Tuning a minibinder against a Clostridium PRC-barrel protein

The starting design is a three-helix minibinder of 63 residues, modelled against a PRC-barrel domain-containing protein from Clostridium. Nothing here has been measured: every structure and every outcome is a prediction.

Target sequence: MFKSKDFIFMNVVSVDGKKIGFIKDLLIDFNKGKVIGFLISPYNFFQKNLSVLKEDIIYFNKDMVVKKVEKSTHLCLHSFISMDVIDICKNVLGMVEDITFTGNDFIIKGVIVSSGFITNLLRGKRIILINELILGEENILYIPNHDQYCFKSMPHNFFVQGKSNEKN

Starting design: STEEEKRALRDYFDLDNLERRLRNRIEFLEEMLADGEYDSKEEVEQAIAHARRILELVKELQQ

On the binder's first helix, Glu4, Glu5, Ala8, Leu9 and Tyr12 cover a hydrophobic patch formed by target Ile86, Ile88, Leu141 and Ile143. On the second, Arg21 and Arg25 hydrogen-bond to the target's backbone, while Phe28 and Met32 rest against target Ile107. The third brings His50 and Ile54 up to target Ile143. Salt bridges link binder Asp11 to target Lys90, and binder Asp39 and Glu43 to target Lys109.

Each candidate is built from the best binder so far, the incumbent, and compared with it.

1. p.Leu9Ile/p.Arg25Leu is predicted to impair binding severely. Binder Leu9 originally touches target Ile143, and Arg25 hydrogen-bonds to the backbone of target Asn31 and Leu133. Leucine's side chain cannot make those bonds, which may explain why the candidate has no reliable pose, though the new branching at position 9 could also contribute.

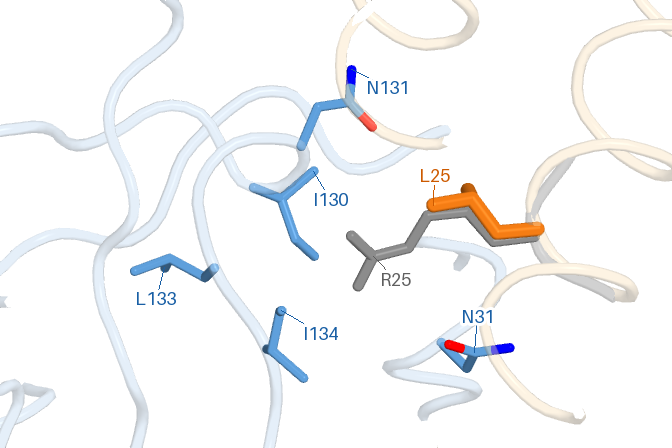
p.Arg25Leu overlaid on the incumbent's pose, with the old side chain in gray, the new one in orange, and target residues including Asn31 and Leu133 in blue. Throughout, dashed lines are the polar contacts of just the one model drawn; the text follows the consensus of the predictions, so the two can differ.

2. p.Glu5Asp/p.Arg53Thr strongly disfavors predicted binding. Binder Glu5 lies against target Ile88 and Ile143, while Arg53 only grazes target Ile143 and Pro144. Aspartate keeps the charge but may be too short to cover the isoleucines. No dependable complex emerges, and the two effects cannot be separated.

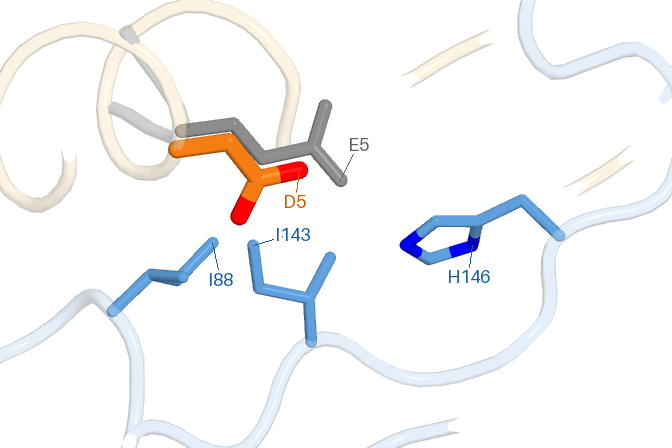
p.Glu5Asp overlaid on the incumbent's pose, beside target Ile88, Ile143 and His146.

3. When p.Phe13Tyr/p.Arg25His is introduced into the incumbent, modelled binding is greatly weakened. The binder's loop residue Phe13 sits on target Ile134, Leu135, Gly136 and Leu141, where an added hydroxyl may be awkward to bury. Histidine probably falls short of the backbone that Arg25 reaches. Either could account for the now uncertain pose.

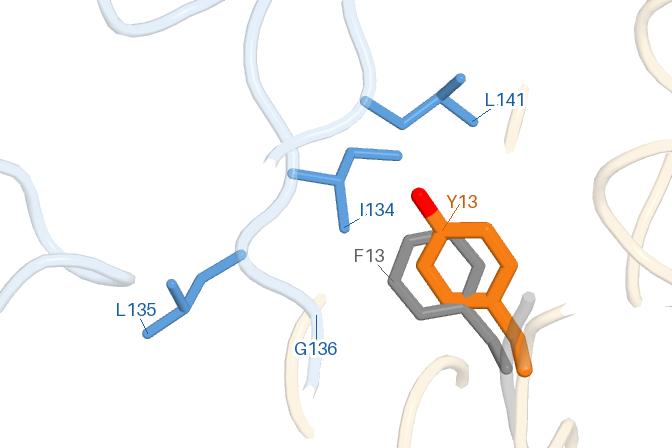
p.Phe13Tyr overlaid on the incumbent's pose, with target Ile134, Leu135, Gly136 and Leu141.

4. p.Ala49Tyr/p.His50Thr is expected to disfavor complex formation heavily. Binder Ala49 has no lasting contact, but His50 lies against target Ile143 and Asn145, hydrogen-bonding to Asn145 and to the backbone of Ile143. Threonine would struggle to do all that. This is a plausible reason the binder no longer docks convincingly, although the bulky tyrosine cannot be cleared.

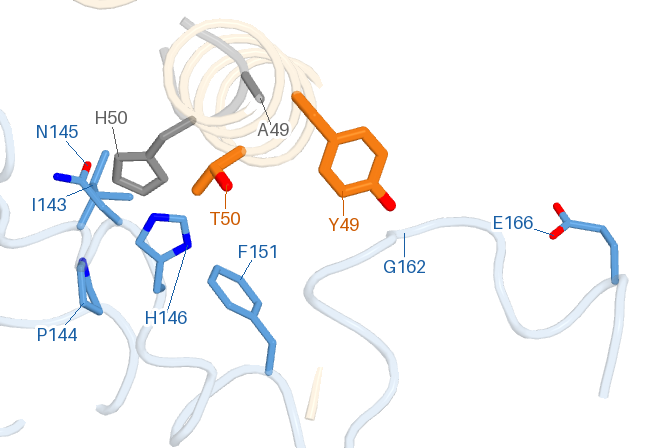
p.Ala49Tyr/p.His50Thr, with target residues including Ile143, Pro144 and Asn145.

5. For p.Arg25Met/p.Ala49Leu, the prediction is a large impairment. Methionine is long and flexible, but lacks the hydrogen-bond donors that Arg25 offers the target's backbone. Since binder position 49 had no stable contact to lose, the arginine is the likelier reason that the pose becomes unreliable.

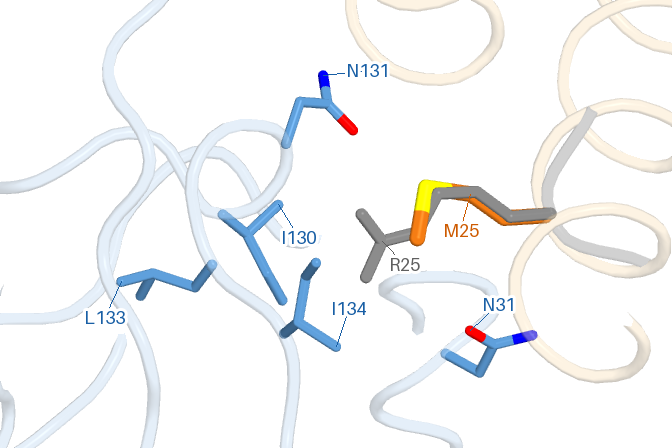
p.Arg25Met overlaid on the incumbent's pose, near target Asn31, Asn131 and Leu133.

6. p.Arg25Ser, in the binder's second helix, strongly disfavors computed binding. This single change shows that replacing the arginine is enough to leave the pose unresolved. Serine is polar, but presumably far too short to bridge the backbone of target Asn31 and Leu133.

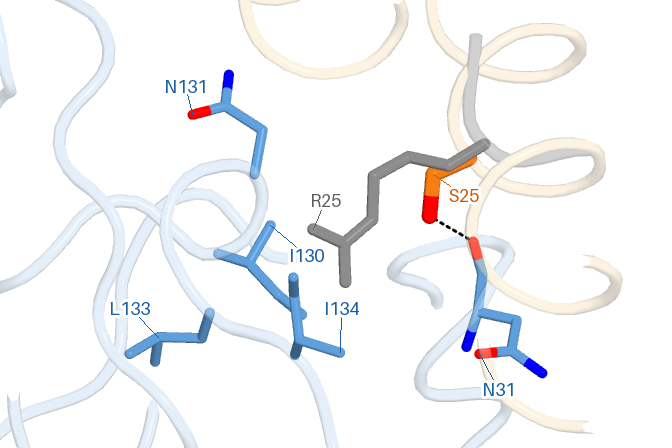
p.Arg25Ser, with target Asn31, Ile130, Asn131, Leu133 and Ile134.

7. With p.Arg53Leu in the incumbent, predicted binding is much weaker. Binder Arg53 only brushes target Ile143 and Pro144, yet the leucine version finds no trustworthy placement. The contacts do not explain a loss this large.

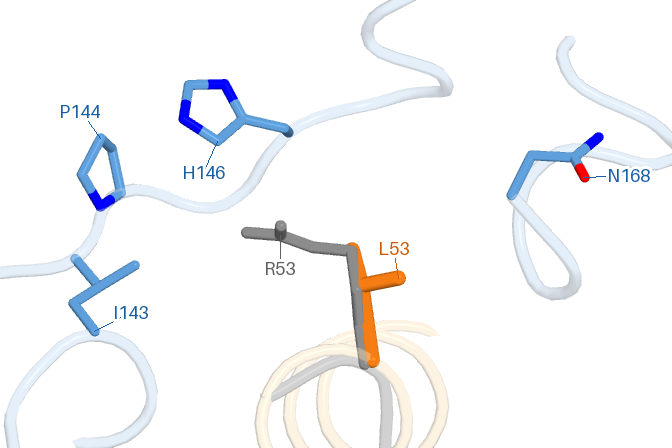
p.Arg53Leu overlaid on the incumbent's pose, near target Ile143, Pro144 and His146.

8. p.Arg25Phe is predicted to disfavor complex formation sharply. Phenylalanine supplies the bulk that serine lacked, but its ring cannot replace the hydrogen bonds to target Asn31 and Leu133, and again no clear pose results. The position appears to need reach and hydrogen-bond donors together.

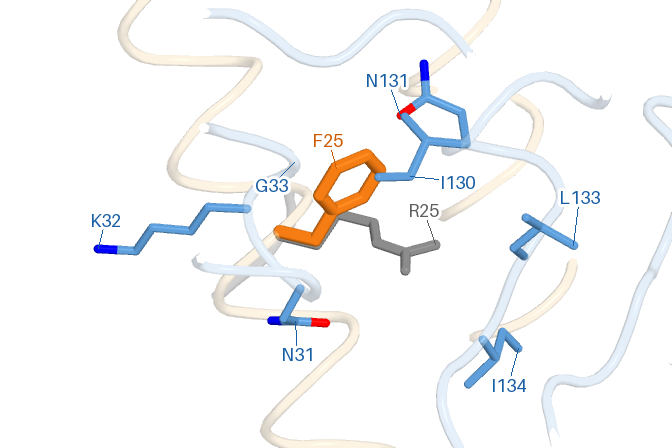
p.Arg25Phe overlaid on the incumbent's pose, near target Asn31, Lys32 and Leu133.

9. p.Leu9Phe/p.Asp11Tyr comes out as a major predicted impairment. A ring at binder position 9 may crowd target Ile143, and tyrosine removes the charge that paired Asp11 with target Lys90. Without a credible bound structure, neither can be singled out.

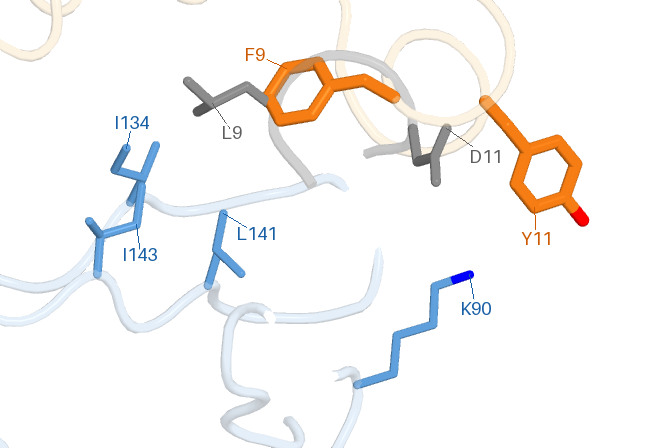
p.Leu9Phe/p.Asp11Tyr overlaid on the incumbent's pose, with target Lys90, Ile134, Leu141 and Ile143.

10. p.Ala8Phe/p.Arg21Lys, on the binding face, heavily disfavors modelled binding. Binder Ala8 tucks against target Ile88 and Leu141, where a ring may not fit. Arg21 hydrogen-bonds to target Asn31 through its own backbone and to the backbone of target Leu135 through its side chain, a bond lysine might not reproduce. The new pose is too uncertain to check either idea.

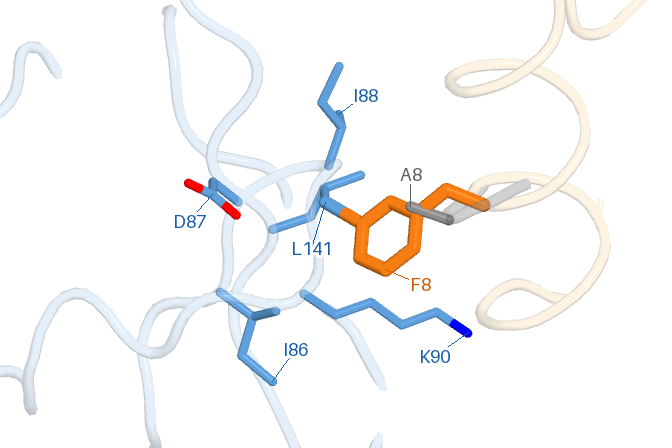
p.Ala8Phe, with target Ile86, Asp87, Ile88, Lys90 and Leu141.

11. When p.Ile54Tyr enters the incumbent, computed binding drops steeply. Binder Ile54 nestles against target Ile134 and Ile143 in a cluster of aliphatic side chains. Tyrosine is longer, flatter and polar at its tip, so a poor fit may be why the candidate has no settled pose.

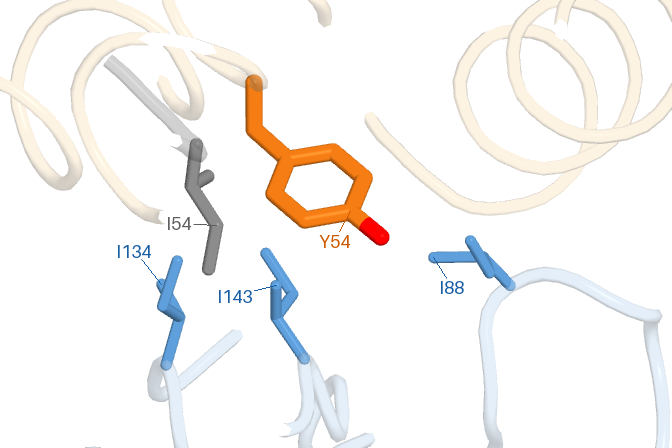
p.Ile54Tyr, with target Ile88, Ile134 and Ile143.

12. p.Ala8Phe alone is expected to disfavor complex formation strongly. Even with binder Arg21 intact, docking is unreliable, which suggests that there is little spare room beside target Ile88 and Leu141. This change could account for candidate 10 by itself, leaving the effect of lysine at position 21 unknown.

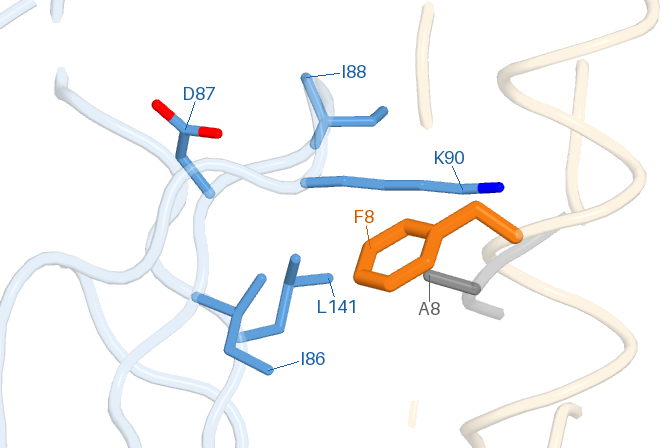
p.Ala8Phe as a single change, beside target Ile86, Ile88 and Leu141.

13. For p.Leu9Met/p.Asp11Tyr, the computed result is a severe impairment. Methionine should adapt to target Ile143 more easily than phenylalanine, yet the complex is again poorly defined. Suspicion falls on the shared Tyr11, which cannot form a salt bridge with target Lys90, but this pair does not isolate it.

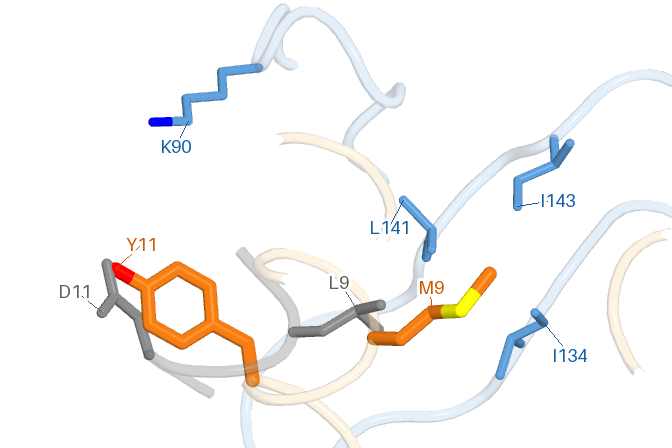
p.Leu9Met/p.Asp11Tyr, with target Lys90, Ile134, Leu141 and Ile143.

14. p.Gln46Asn, in the binder's third helix, favors predicted binding. Gln46 presses against target Asn145, whereas asparagine, the same amide on a shorter stem, hardly reaches it. The shorter side chain may ease crowding, but the contacts offer no clear explanation. This candidate becomes the incumbent.

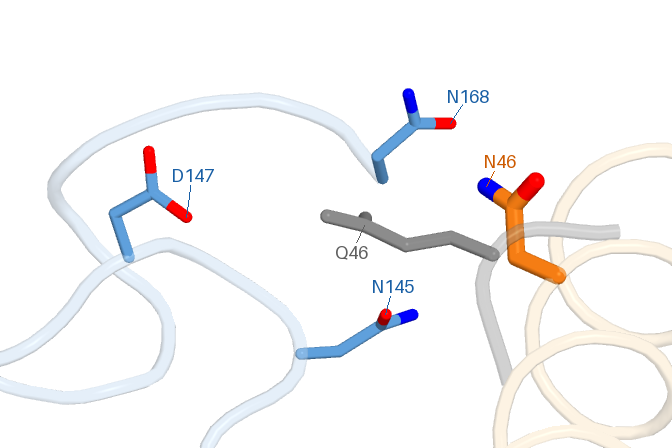
p.Gln46Asn, with target Asn145, Asp147 and Asn168.

15. When p.Leu9Glu/p.Leu18Phe is added to the incumbent, modelled binding is far weaker. Glutamate puts a charge where binder Leu9 met hydrophobic target Ile143, and phenylalanine adds bulk where Leu18 skimmed target Ile134. Either a buried charge or crowding could explain the lack of a convincing pose.

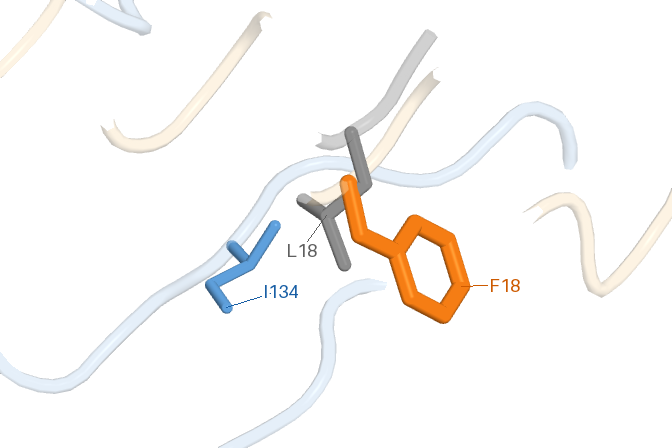
p.Leu18Phe overlaid on the incumbent's pose, beside target Ile134.

16. p.Tyr12Leu/p.Asp39Glu is predicted to favor complex formation. Binder Leu12 keeps the tyrosine's contact with target Ile86 and adds target Leu141. Asp39 had a salt bridge to target Lys109, whereas Glu39 here only grazes target Thr102 and Lys109. Better hydrophobic packing is a plausible source of the gain, though neither change is isolated. Both carry forward alongside Asn46.

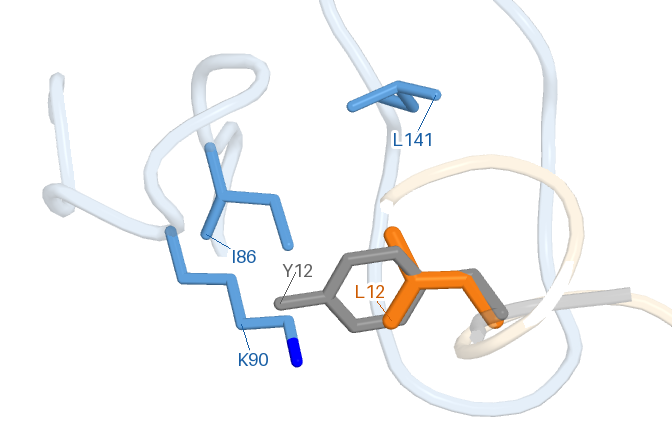
p.Tyr12Leu, with target Ile86, Lys90 and Leu141.

17. p.Phe13Met/p.Glu37Ile gives a predicted improvement. Binder Glu37 sat near the like charge of target Asp105, whereas isoleucine packs against target Asp105 and Ile107, presumably relieving the repulsion. Met13 leaves the phenylalanine's patch for target Glu137, and binder Leu12 takes over part of that patch, gaining target Ile134 and Gly136 while losing target Ile86. Binder Glu4 also picks up target Cys150, and Asp11 loses its salt bridge to target Lys90. The credit cannot be divided, and both changes join the incumbent.

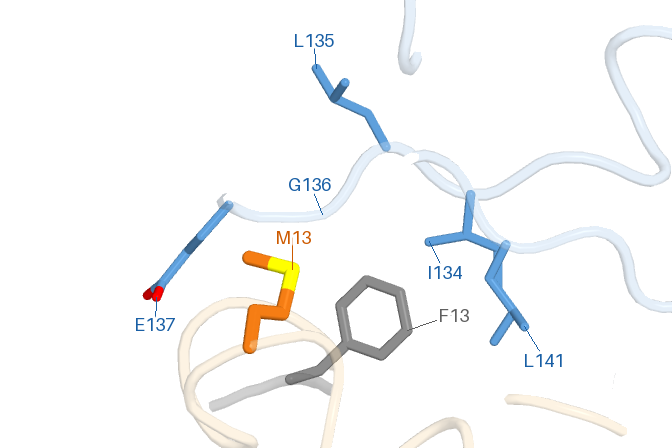
p.Phe13Met, with target Ile134, Leu135, Gly136, Glu137 and Leu141.

18. p.Leu12Val has an essentially neutral influence on computed binding. Valine still meets target Ile134 and Leu141, but loses the contact with target Gly136 and the backbone-to-backbone hydrogen bond with target Glu137. Binder Met13 also leaves that glutamate, while Leu18 settles against target Ile134, perhaps compensating. The incumbent keeps Leu12.

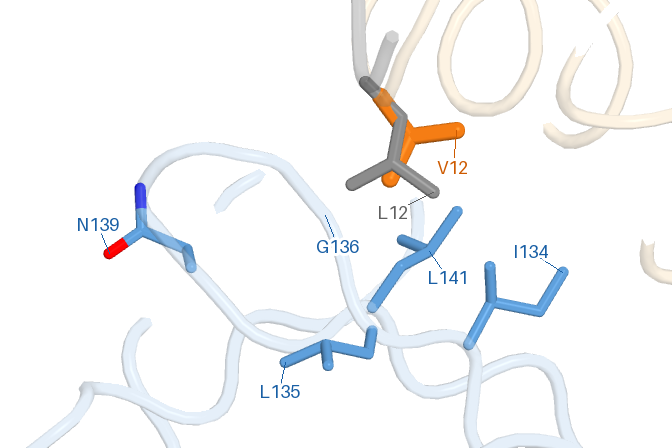
p.Leu12Val, with target residues including Ile134, Gly136 and Leu141.

The best design overall is candidate 17, which carries p.Tyr12Leu/p.Phe13Met/p.Glu37Ile/p.Asp39Glu/p.Gln46Asn. It is predicted to bind far better than the starting design. Its interface is modelled with confidence, and in it binder Glu39 does form a salt bridge with target Lys109.

Final design: STEEEKRALRDLMDLDNLERRLRNRIEFLEEMLADGIYESKEEVENAIAHARRILELVKELQQ

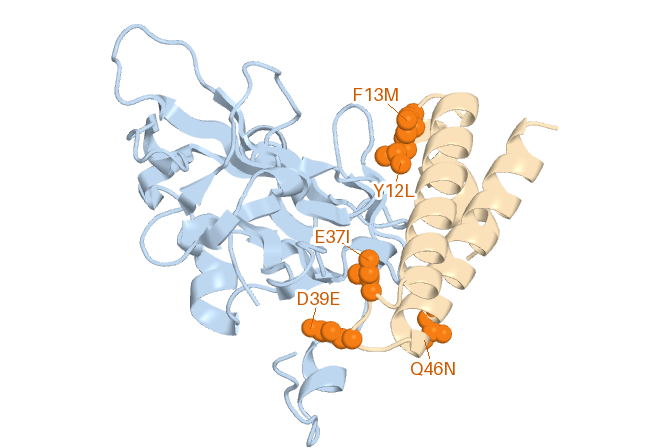
The whole final complex, with the target in pale blue, the binder in pale orange, and side chains that differ from the start as orange spheres.

So what does this target want from a binder? The predictions favor closely fitting, mostly aliphatic cover over target Ile88, Ile134, Leu141 and Ile143. The binder provides it with a small Ala8, medium-sized Leu9 and Ile54, leucine or valine at position 12, and the side chains of Glu4 and Glu5. Phenylalanine at 8 and tyrosine at 54 are each heavily disfavored.

They also favor polar side chains that reach the target's backbone. Binder Arg25 is the clearest case, since every candidate that replaces it fares far worse. Arg21 and His50 make similar bonds, though neither is changed alone. Arg53 is worth keeping despite its slight contact.

Around target Ile107, the favored design offers hydrophobic Phe28, Met32 and Ile37, and it meets target Lys109 with acidic Glu39 and Glu43. It has methionine at position 13, and asparagine does better than glutamine at 46. Above all, the predictions argue against crowding the hydrophobic patch or giving up the backbone hydrogen bonds and, more tentatively, against placing a negative charge beside target Asp105.